# Side-chain swaps in a nanobody against a Brevibacillus (2Fe-2S)-binding protein

The target, a (2Fe-2S)-binding protein from Brevibacillus, or possibly one domain of it: MGAEQIPVKVKHAGTTEEILVRRGENLLMAMVDAGLPVAYHCTTGKCTTCRLRMEIPAGSAALPCDTERYRLGEQAIAQGIRLACRVFVEGPMQVDLELSY

The starting nanobody, numbered sequentially along the chain, as is the target: QVQLQESGGGLVQPGGSLRLSCAASGRTISGISMSWFRQAPGKEREFVAVAFSSGDSAFYADSVQGRFTVSRDDAKNTVYLQMNSLKPEDTAVYYCAISGPSRTGLIENYWGQGTQVTVSA

Backbone model:
Amino acid sequence: MGAEQIPVKVKHAGTTEEILVRRGENLLMAMVDAGLPVAYHCTTGKCTTCRLRMEIPAGSAALPCDTERYRLGEQAIAQGIRLACRVFVEGPMQVDLELSY
Amino acid sequence: QVQLQESGGGLVQPGGSLRLSCAASGRTISGISMSWFRQAPGKEREFVAVAFSSGDSAFYADSVQGRFTVSRDDAKNTVYLQMNSLKPEDTAVYYCAISGPSRTGLIENYWGQGTQVTVSA
């Protein structure tokens, strides 16, 4: 899986588009760089502005970090809510910009 | 307790086909992505395919695109990997995996025991 680009599907404006993300790249920054209308105020997880519903298969990113668990709570995480600024892409995943929190 | 059990592996000639099954127990797979990985001797485990919870969404590794198809039967709590046009380089132990809440609510990764696929003349 070296420097290979990884597909990430993003639901936005009633359609789904695919962006290509380098392995290990920060998901928030990849979406910002692709021109997607993702909201954020910080990049460290100090706030919850970058919270989004995601479907992240096993191995496609690290498990939720302590910051995410603390800021979002376990119930939101169990429903698929993550902080985009804390997600580093290791494999295919889906992200929903239409149902932001 | 979540458990995944793969089956359907075996020995097959090049160009042949196999269908793998992954049966889950301890939780329903509705709403959860199910992934297939494989590991050949001396190599790192690699991604093969994923069936997303929406049913119509899947991704495949470039090496299997067009030859493998992932599908799911949520009523049987099972995911399948249809492998066609098999090649010797497909020889590996195939694992299924999910990521989802455990009984304690924490998100965890669950892996099956694996099923051997051997493709040789």

All structures and binding effects described here are predicted by computation; none has been measured.

## 1. S33->Y + E108->A

What happens when the binder takes a tyrosine in CDR1 and gives up a glutamate in CDR3? The pair is predicted to destabilize the complex severely, and no reliable binding pose emerges. The binder's S33 sits against the target's E55 and P57, hydrogen bonding to E55, whereas its E108 only grazes the target's L63. A bulky ring may not fit where serine does, though this trial cannot separate the swaps. The starting sequence remains the working design.

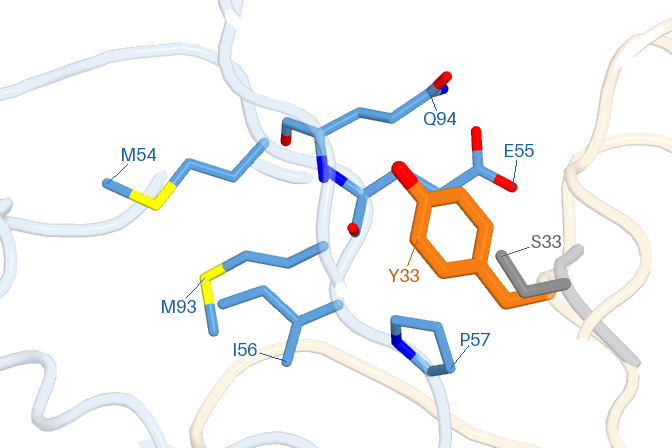
S33->Y laid onto the earlier pose near the target's E55 and P57, with the old side chain gray, the new one orange and target residues blue. Throughout, dashed lines are the polar contacts of just the one model drawn; only those that persist from model to model count as bonds in the text.

## 2. S99->D

How does an aspartate fare in place of this CDR3 serine? Predicted affinity is lower, and the swap is dropped. Both side chains rest against A58 in a target loop. Elsewhere, the binder's F37 reaches A58 and its N109 reaches L63, while its P101 leaves the target's A78. One possible cost is placing a charge beside a nonpolar residue, where it may lose water without finding a partner.

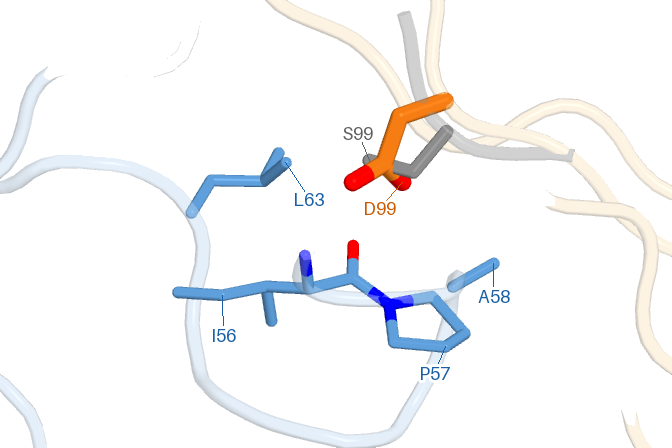
S99->D beside the target's I56, P57, A58 and L63.

## 3. F52->M

What comes of trading an aromatic ring in CDR2 for a flexible chain? F52->M is expected to enhance affinity and enters the working design. Phenylalanine touches the target's E55, P57, P92, M93 and Q94; methionine keeps only E55 and P57, and the binder's S57 loses its hydrogen bond to Q94. However, the binder's F37 now meets the target's A58, and its L106 meets E74. Perhaps the slimmer side chain lets the wider binding face settle more comfortably.

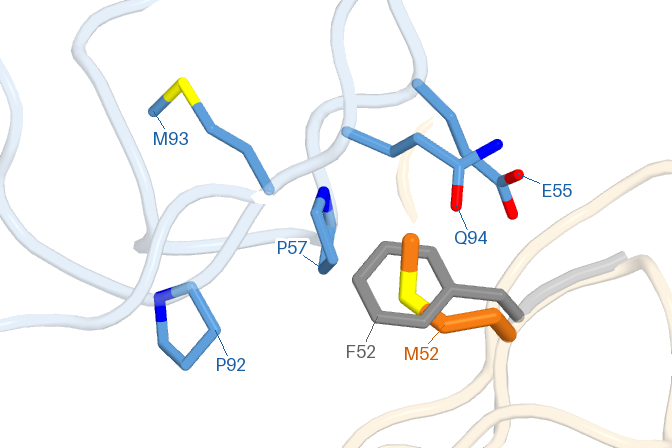
F52->M with the target's E55, P57, P92, M93 and Q94.

## 4. E108->A

What does this CDR3 swap do by itself? It is predicted to be neutral, so E108 stays. Alanine, like glutamate, only brushes the target's L63. Although the binder now carries M52, this points to Y33 as the likelier source of the trouble in trial 1.

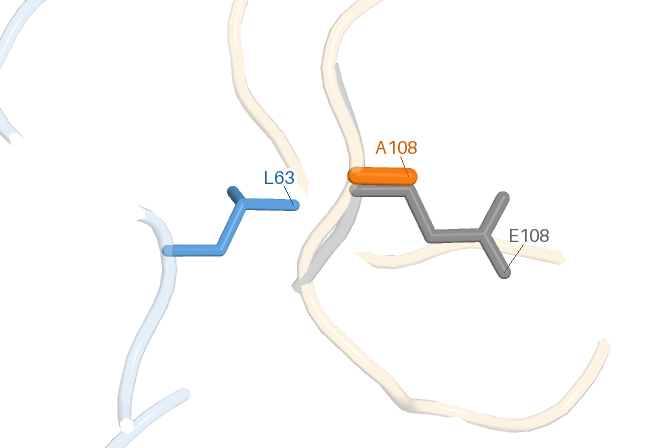
E108->A near the target's L63.

## 5. I32->H + V50->L

How does the complex respond to histidine in CDR1 and a longer aliphatic side chain in CDR2? The predicted effect is strongly negative, and neither is kept. The binder's I32 skims the target's E55, while H32 has no consistent partner. L50 retains valine's contact with the target's P57 and extends to P92.

Around them, the binder's M52 leaves the target's P57 and its S57 stops hydrogen bonding to K9. New links appear too, including a salt bridge from the binder's E44 to the target's R23 and a hydrogen bond from the binder's S35 to the A58 backbone. Leucine may crowd methionine off the proline, but histidine could share the blame.

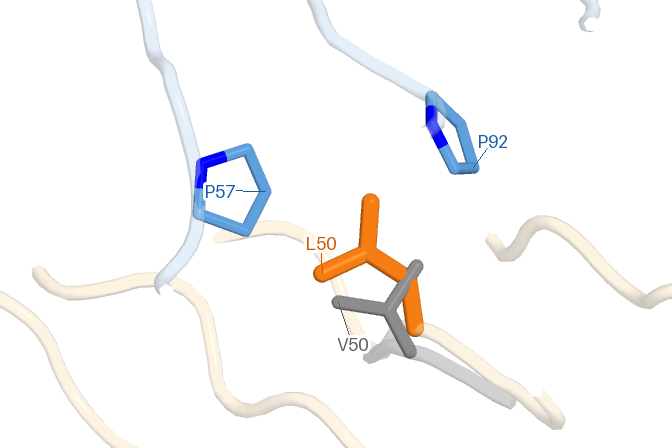
V50->L with the target's P57 and P92.

## 6. P101->R

What if a rigid CDR3 proline becomes a long, positive arginine? Predicted affinity is essentially unchanged, so the working design keeps P101. Proline lies against A78 in a target helix, whereas arginine only grazes A78 and E74, forming no salt bridge with the latter. The binder's E44 and S35 gain the same links as in trial 5, and its S57 again lets go of the target's K9, so those shifts alone probably do not explain that earlier loss.

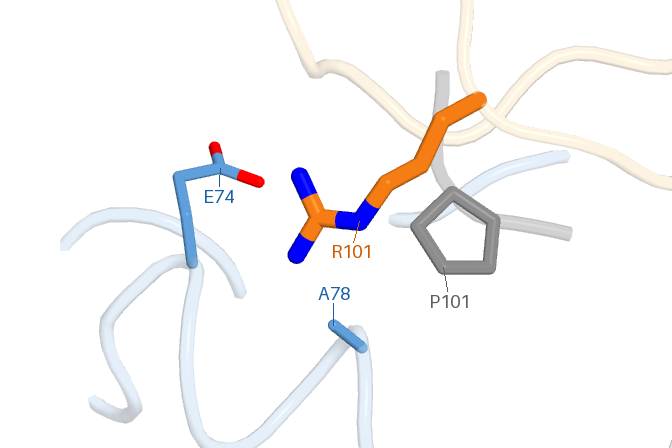
P101->R near the target's E74 and A78.

## 7. S53->A

What follows from removing a hydroxyl in CDR2? S53->A is expected to reduce affinity and is set aside. The binder's S53 hydrogen bonds to E55, on a target strand, through both backbone and side chain; alanine keeps only the backbone bond. The binder's S33 picks up a hydrogen bond to E55, among other shifts, but its I107 leaves the target's P64. A hydroxyl is a natural partner for glutamate, and this one seems hard to replace.

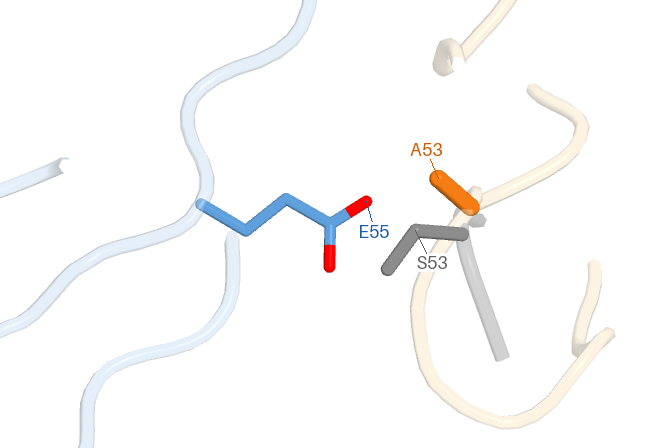
S53->A beside the target's E55.

## 8. I32->Y + S33->A

What happens when one CDR1 residue grows and its neighbor shrinks? Together they are predicted to stabilize the complex, and both join the working design. The binder's Y32 touches the target's E55 as lightly as isoleucine does. A33 preserves serine's backbone hydrogen bond to E55 and its fit against E55 and P57, while the binder's M52 gains the target's M93. A methyl group may suit the proline surface, or tyrosine may steady the loop; neither swap can be credited alone.

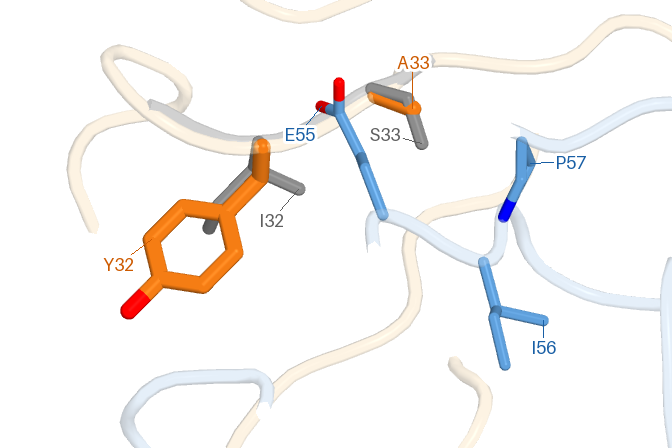
I32->Y + S33->A with the target's E55, I56 and P57.

## 9. S99->N

How does asparagine do at this CDR3 position? The predicted effect is negligible, and serine stays. N99 keeps the contact with the target's A58, and the binder's I107 adds one with A78. Asparagine is about the size of aspartate, suggesting that charge rather than bulk is the problem in trial 2, although the working design has changed in between.

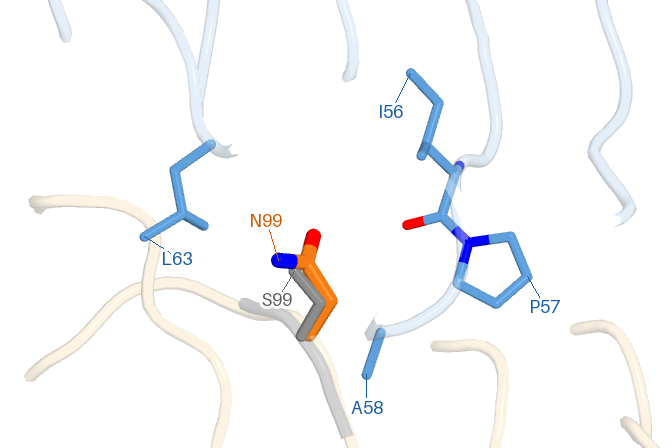
S99->N beside the target's I56, P57, A58 and L63.

## 10. L106->Y + I107->L

What do tyrosine and leucine bring to these adjacent CDR3 positions? They are predicted to be neutral and are not carried forward. Y106 keeps leucine's contact with the target's E74 and adds R69, both helical residues. L107 keeps isoleucine's contacts with the target's P64 and I77 and adds L63. Touching more of the target need not raise predicted affinity.

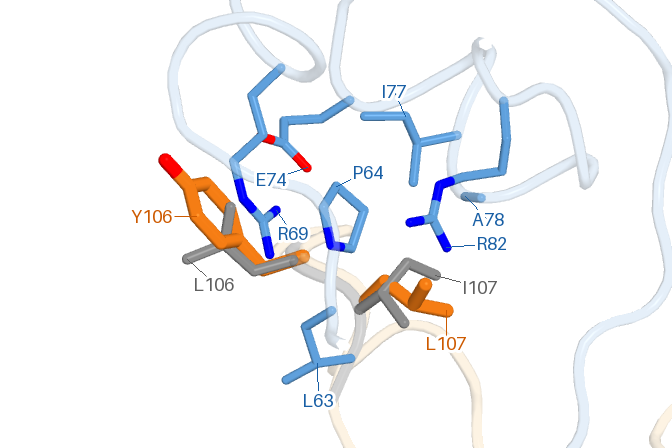
L106->Y + I107->L among target residues including L63, P64, R69, E74 and I77.

## 11. E108->K

What does reversing a charge in CDR3 do? It is expected to leave affinity much as it is, and E108 remains. Lysine merely skirts the target's L63, as glutamate and alanine do. With negative, uncharged and positive side chains all tolerated, this position probably faces mostly solvent.

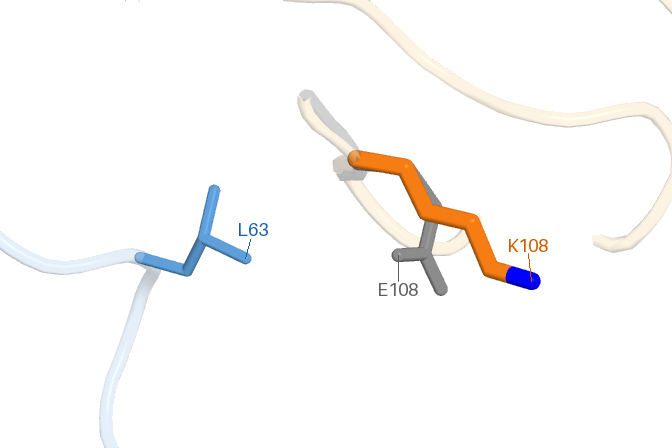
E108->K near the target's L63.

## 12. L106->Y

How does this CDR3 tyrosine perform on its own? Predicted affinity holds level, so leucine is retained. The ring again spans the target's R69 and E74, where leucine meets only E74. These charged side chains may be too exposed to reward extra coverage.

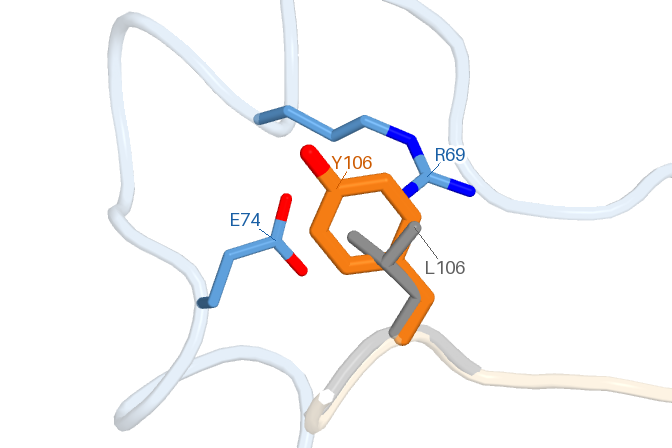
L106->Y with the target's R69 and E74.

## 13. I107->L

And what of the neighboring swap alone? I107->L is also predicted to be neutral and is left out. Leucine adds the target's L63 to P64 and I77, a nonpolar patch that appears to accept either isomer. Trial 10 therefore does not seem to hide a gain canceled by a loss.

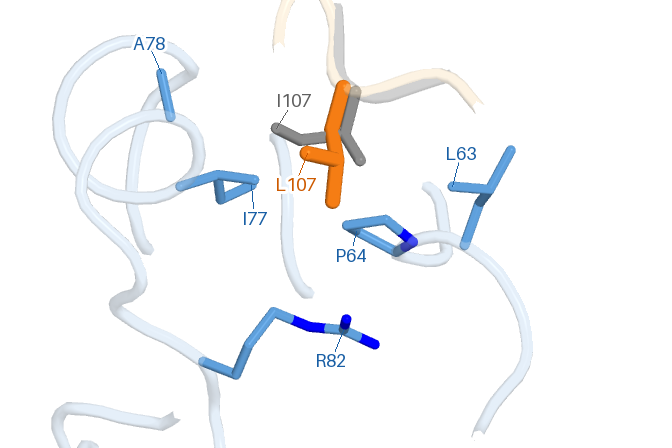
I107->L with the target's L63, P64, I77, A78 and R82.

## 14. S35->N + M52->P

What results from asparagine in CDR1 combined with proline in CDR2? The combination is predicted to be highly deleterious, yielding no trustworthy pose, and is discarded. In the working design, S35 lightly touches the target's P57 and A58, while M52 lies across E55, P57 and M93. Proline lacks methionine's reach and could distort the backbone next to the binder's S53. Asparagine might also crowd the target loop, so the cause stays open.

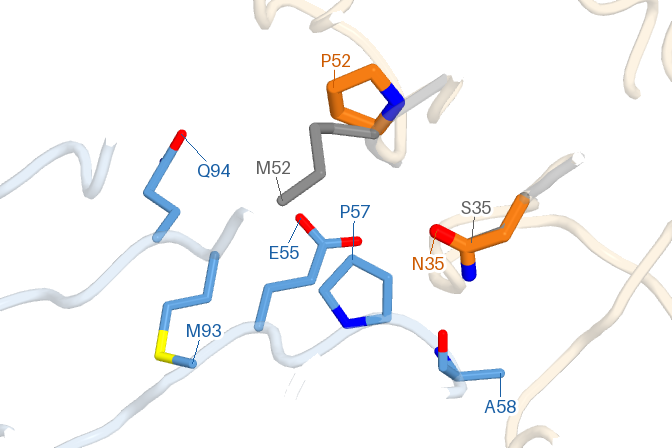
S35->N + M52->P laid onto the earlier pose, with the target's E55, P57, A58, M93 and Q94.

## 15. S57->G + L106->M

What happens with glycine in CDR2 and methionine in CDR3? No appreciable effect on affinity is predicted, and the working design stands. The binder's S57 by now only brushes the target's K9 and Q94, and glycine still brushes K9. M106 replaces leucine's firmer contact with the target's E74 with glancing ones to R69 and E74. Both positions look peripheral.

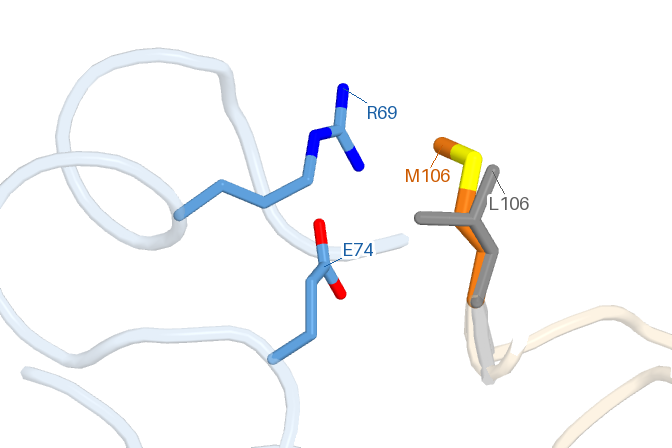
L106->M near the target's R69 and E74.

## 16. G31->K

How is a lysine received in place of this CDR1 glycine? The swap is predicted to be neutral and is not adopted. Like glycine, K31 has only marginal contact with the target's E55, and no salt bridge forms. The binder's L106 also slips off the target's E74, further suggesting that this contact is dispensable.

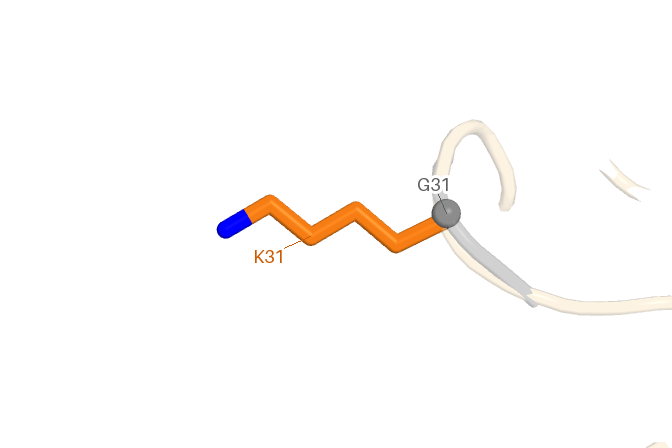
G31->K, with no target residue close enough to be drawn.

## 17. P101->I + I107->E

What if CDR3 gains an isoleucine at one position and trades one for glutamate at another? Predicted affinity falls, so both swaps are dropped. I101 loses proline's contact with the target's A78 and finds no lasting replacement. E107 still lies against the target's P64 and I77, now bringing a charge to that nonpolar patch. New hydrogen bonds from the binder's S99 to the backbone of the target's I56 and A58 do not make up the difference. Since position 101 tolerates arginine, glutamate is the likelier cause, though neither swap is tested alone.

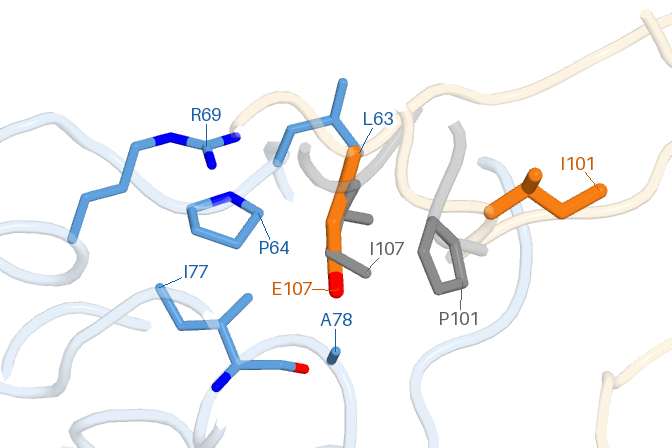
P101->I + I107->E with the target's L63, P64, R69, I77 and A78.

## 18. S53->V

How does a branched, nonpolar side chain compare with serine in CDR2? S53->V is predicted to destabilize the complex, and serine stays. Valine keeps the backbone hydrogen bond and presses against the target's E55, but has no hydroxyl to offer it. The binder's A33 also loses both its backbone bond and its close fit to E55. Alanine and valine both lower predicted affinity here, which supports the missing hydroxyl as their shared cost.

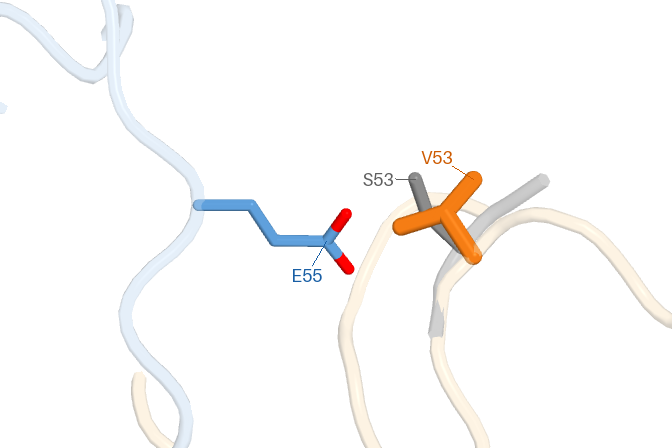
S53->V beside the target's E55.

## 19. S35->M + F59->M

What do methionines in CDR1 and CDR2 do together? They are expected to reduce affinity sharply, and neither is kept. M35 leans on the target's P57 and P92, where serine only skims P57 and A58. M59 retains phenylalanine's contacts with the target's P7, K9 and P92 and adds V8 and M93.

The whole pose shifts, however. The binder's A33 loses its hold on the target's E55, and its V50 moves from P57 to P92; new hydrogen bonds to the target's K9 and Q94 do not compensate. Extra bulk at position 35 may push the binder out of place, which would also fit trial 14, but neither trial isolates it.

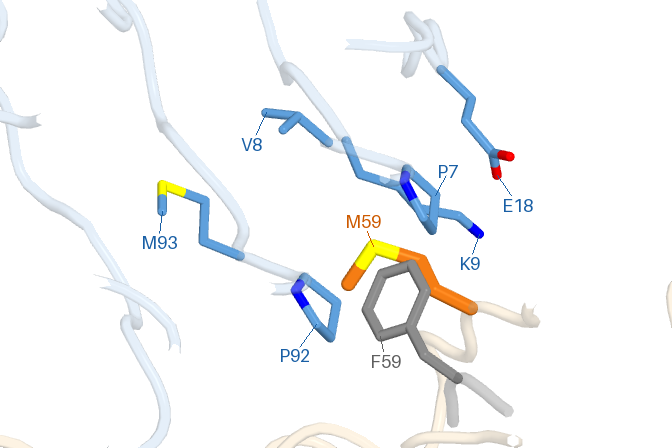
F59->M among the target's P7, V8, K9, E18, P92 and M93.

## What the target asks of a binder

The best design overall carries I32->Y + S33->A + F52->M, with higher predicted affinity than the start and a confidently modelled interface: QVQLQESGGGLVQPGGSLRLSCAASGRTISGYAMSWFRQAPGKEREFVAVAMSSGDSAFYADSVQGRFTVSRDDAKNTVYLQMNSLKPEDTAVYYCAISGPSRTGLIENYWGQGTQVTVSA

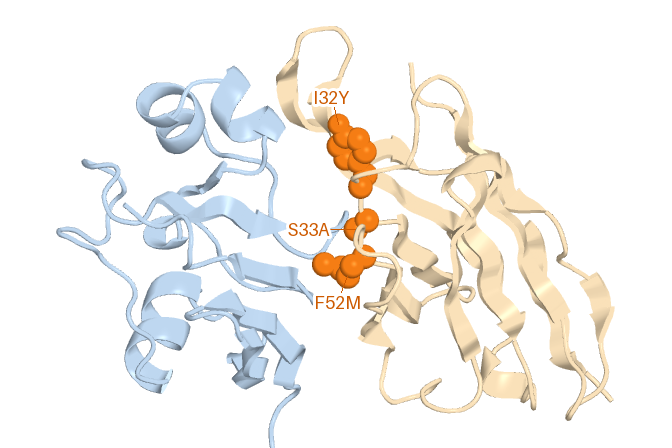
The whole final complex, with the target pale blue, the binder pale orange and the side chains that differ from the start as orange spheres.

The predictions favor a close fit around the target's E55 and P57. The binder does best with serine's hydroxyl at 53, backbone hydrogen bonds from 33 and 53 to E55, and a small side chain at 33, where alanine is favored in company with Y32. Methionine is preferred to phenylalanine at 52, and shares P57 with the binder's V50.

Around this center, the modelled binder sets F47 against the target's P92, F59 against P7, K9 and P92, and F37, S99 and N109 against A58. Position 99 appears to prefer an uncharged residue, and 107 an aliphatic one for the target's P64 and I77. Binder positions 31, 57, 101, 106 and 108 tolerate change without predicted gain.

The predictions argue against losing the hydroxyl at 53 or placing aspartate at 99. Less certainly, because these swaps come only in pairs, they disfavor more bulk at 33, 35 or 50, proline at 52 and glutamate at 107. Added contacts at the edges count for little in these models, especially when the fit to E55 and P57 is disturbed.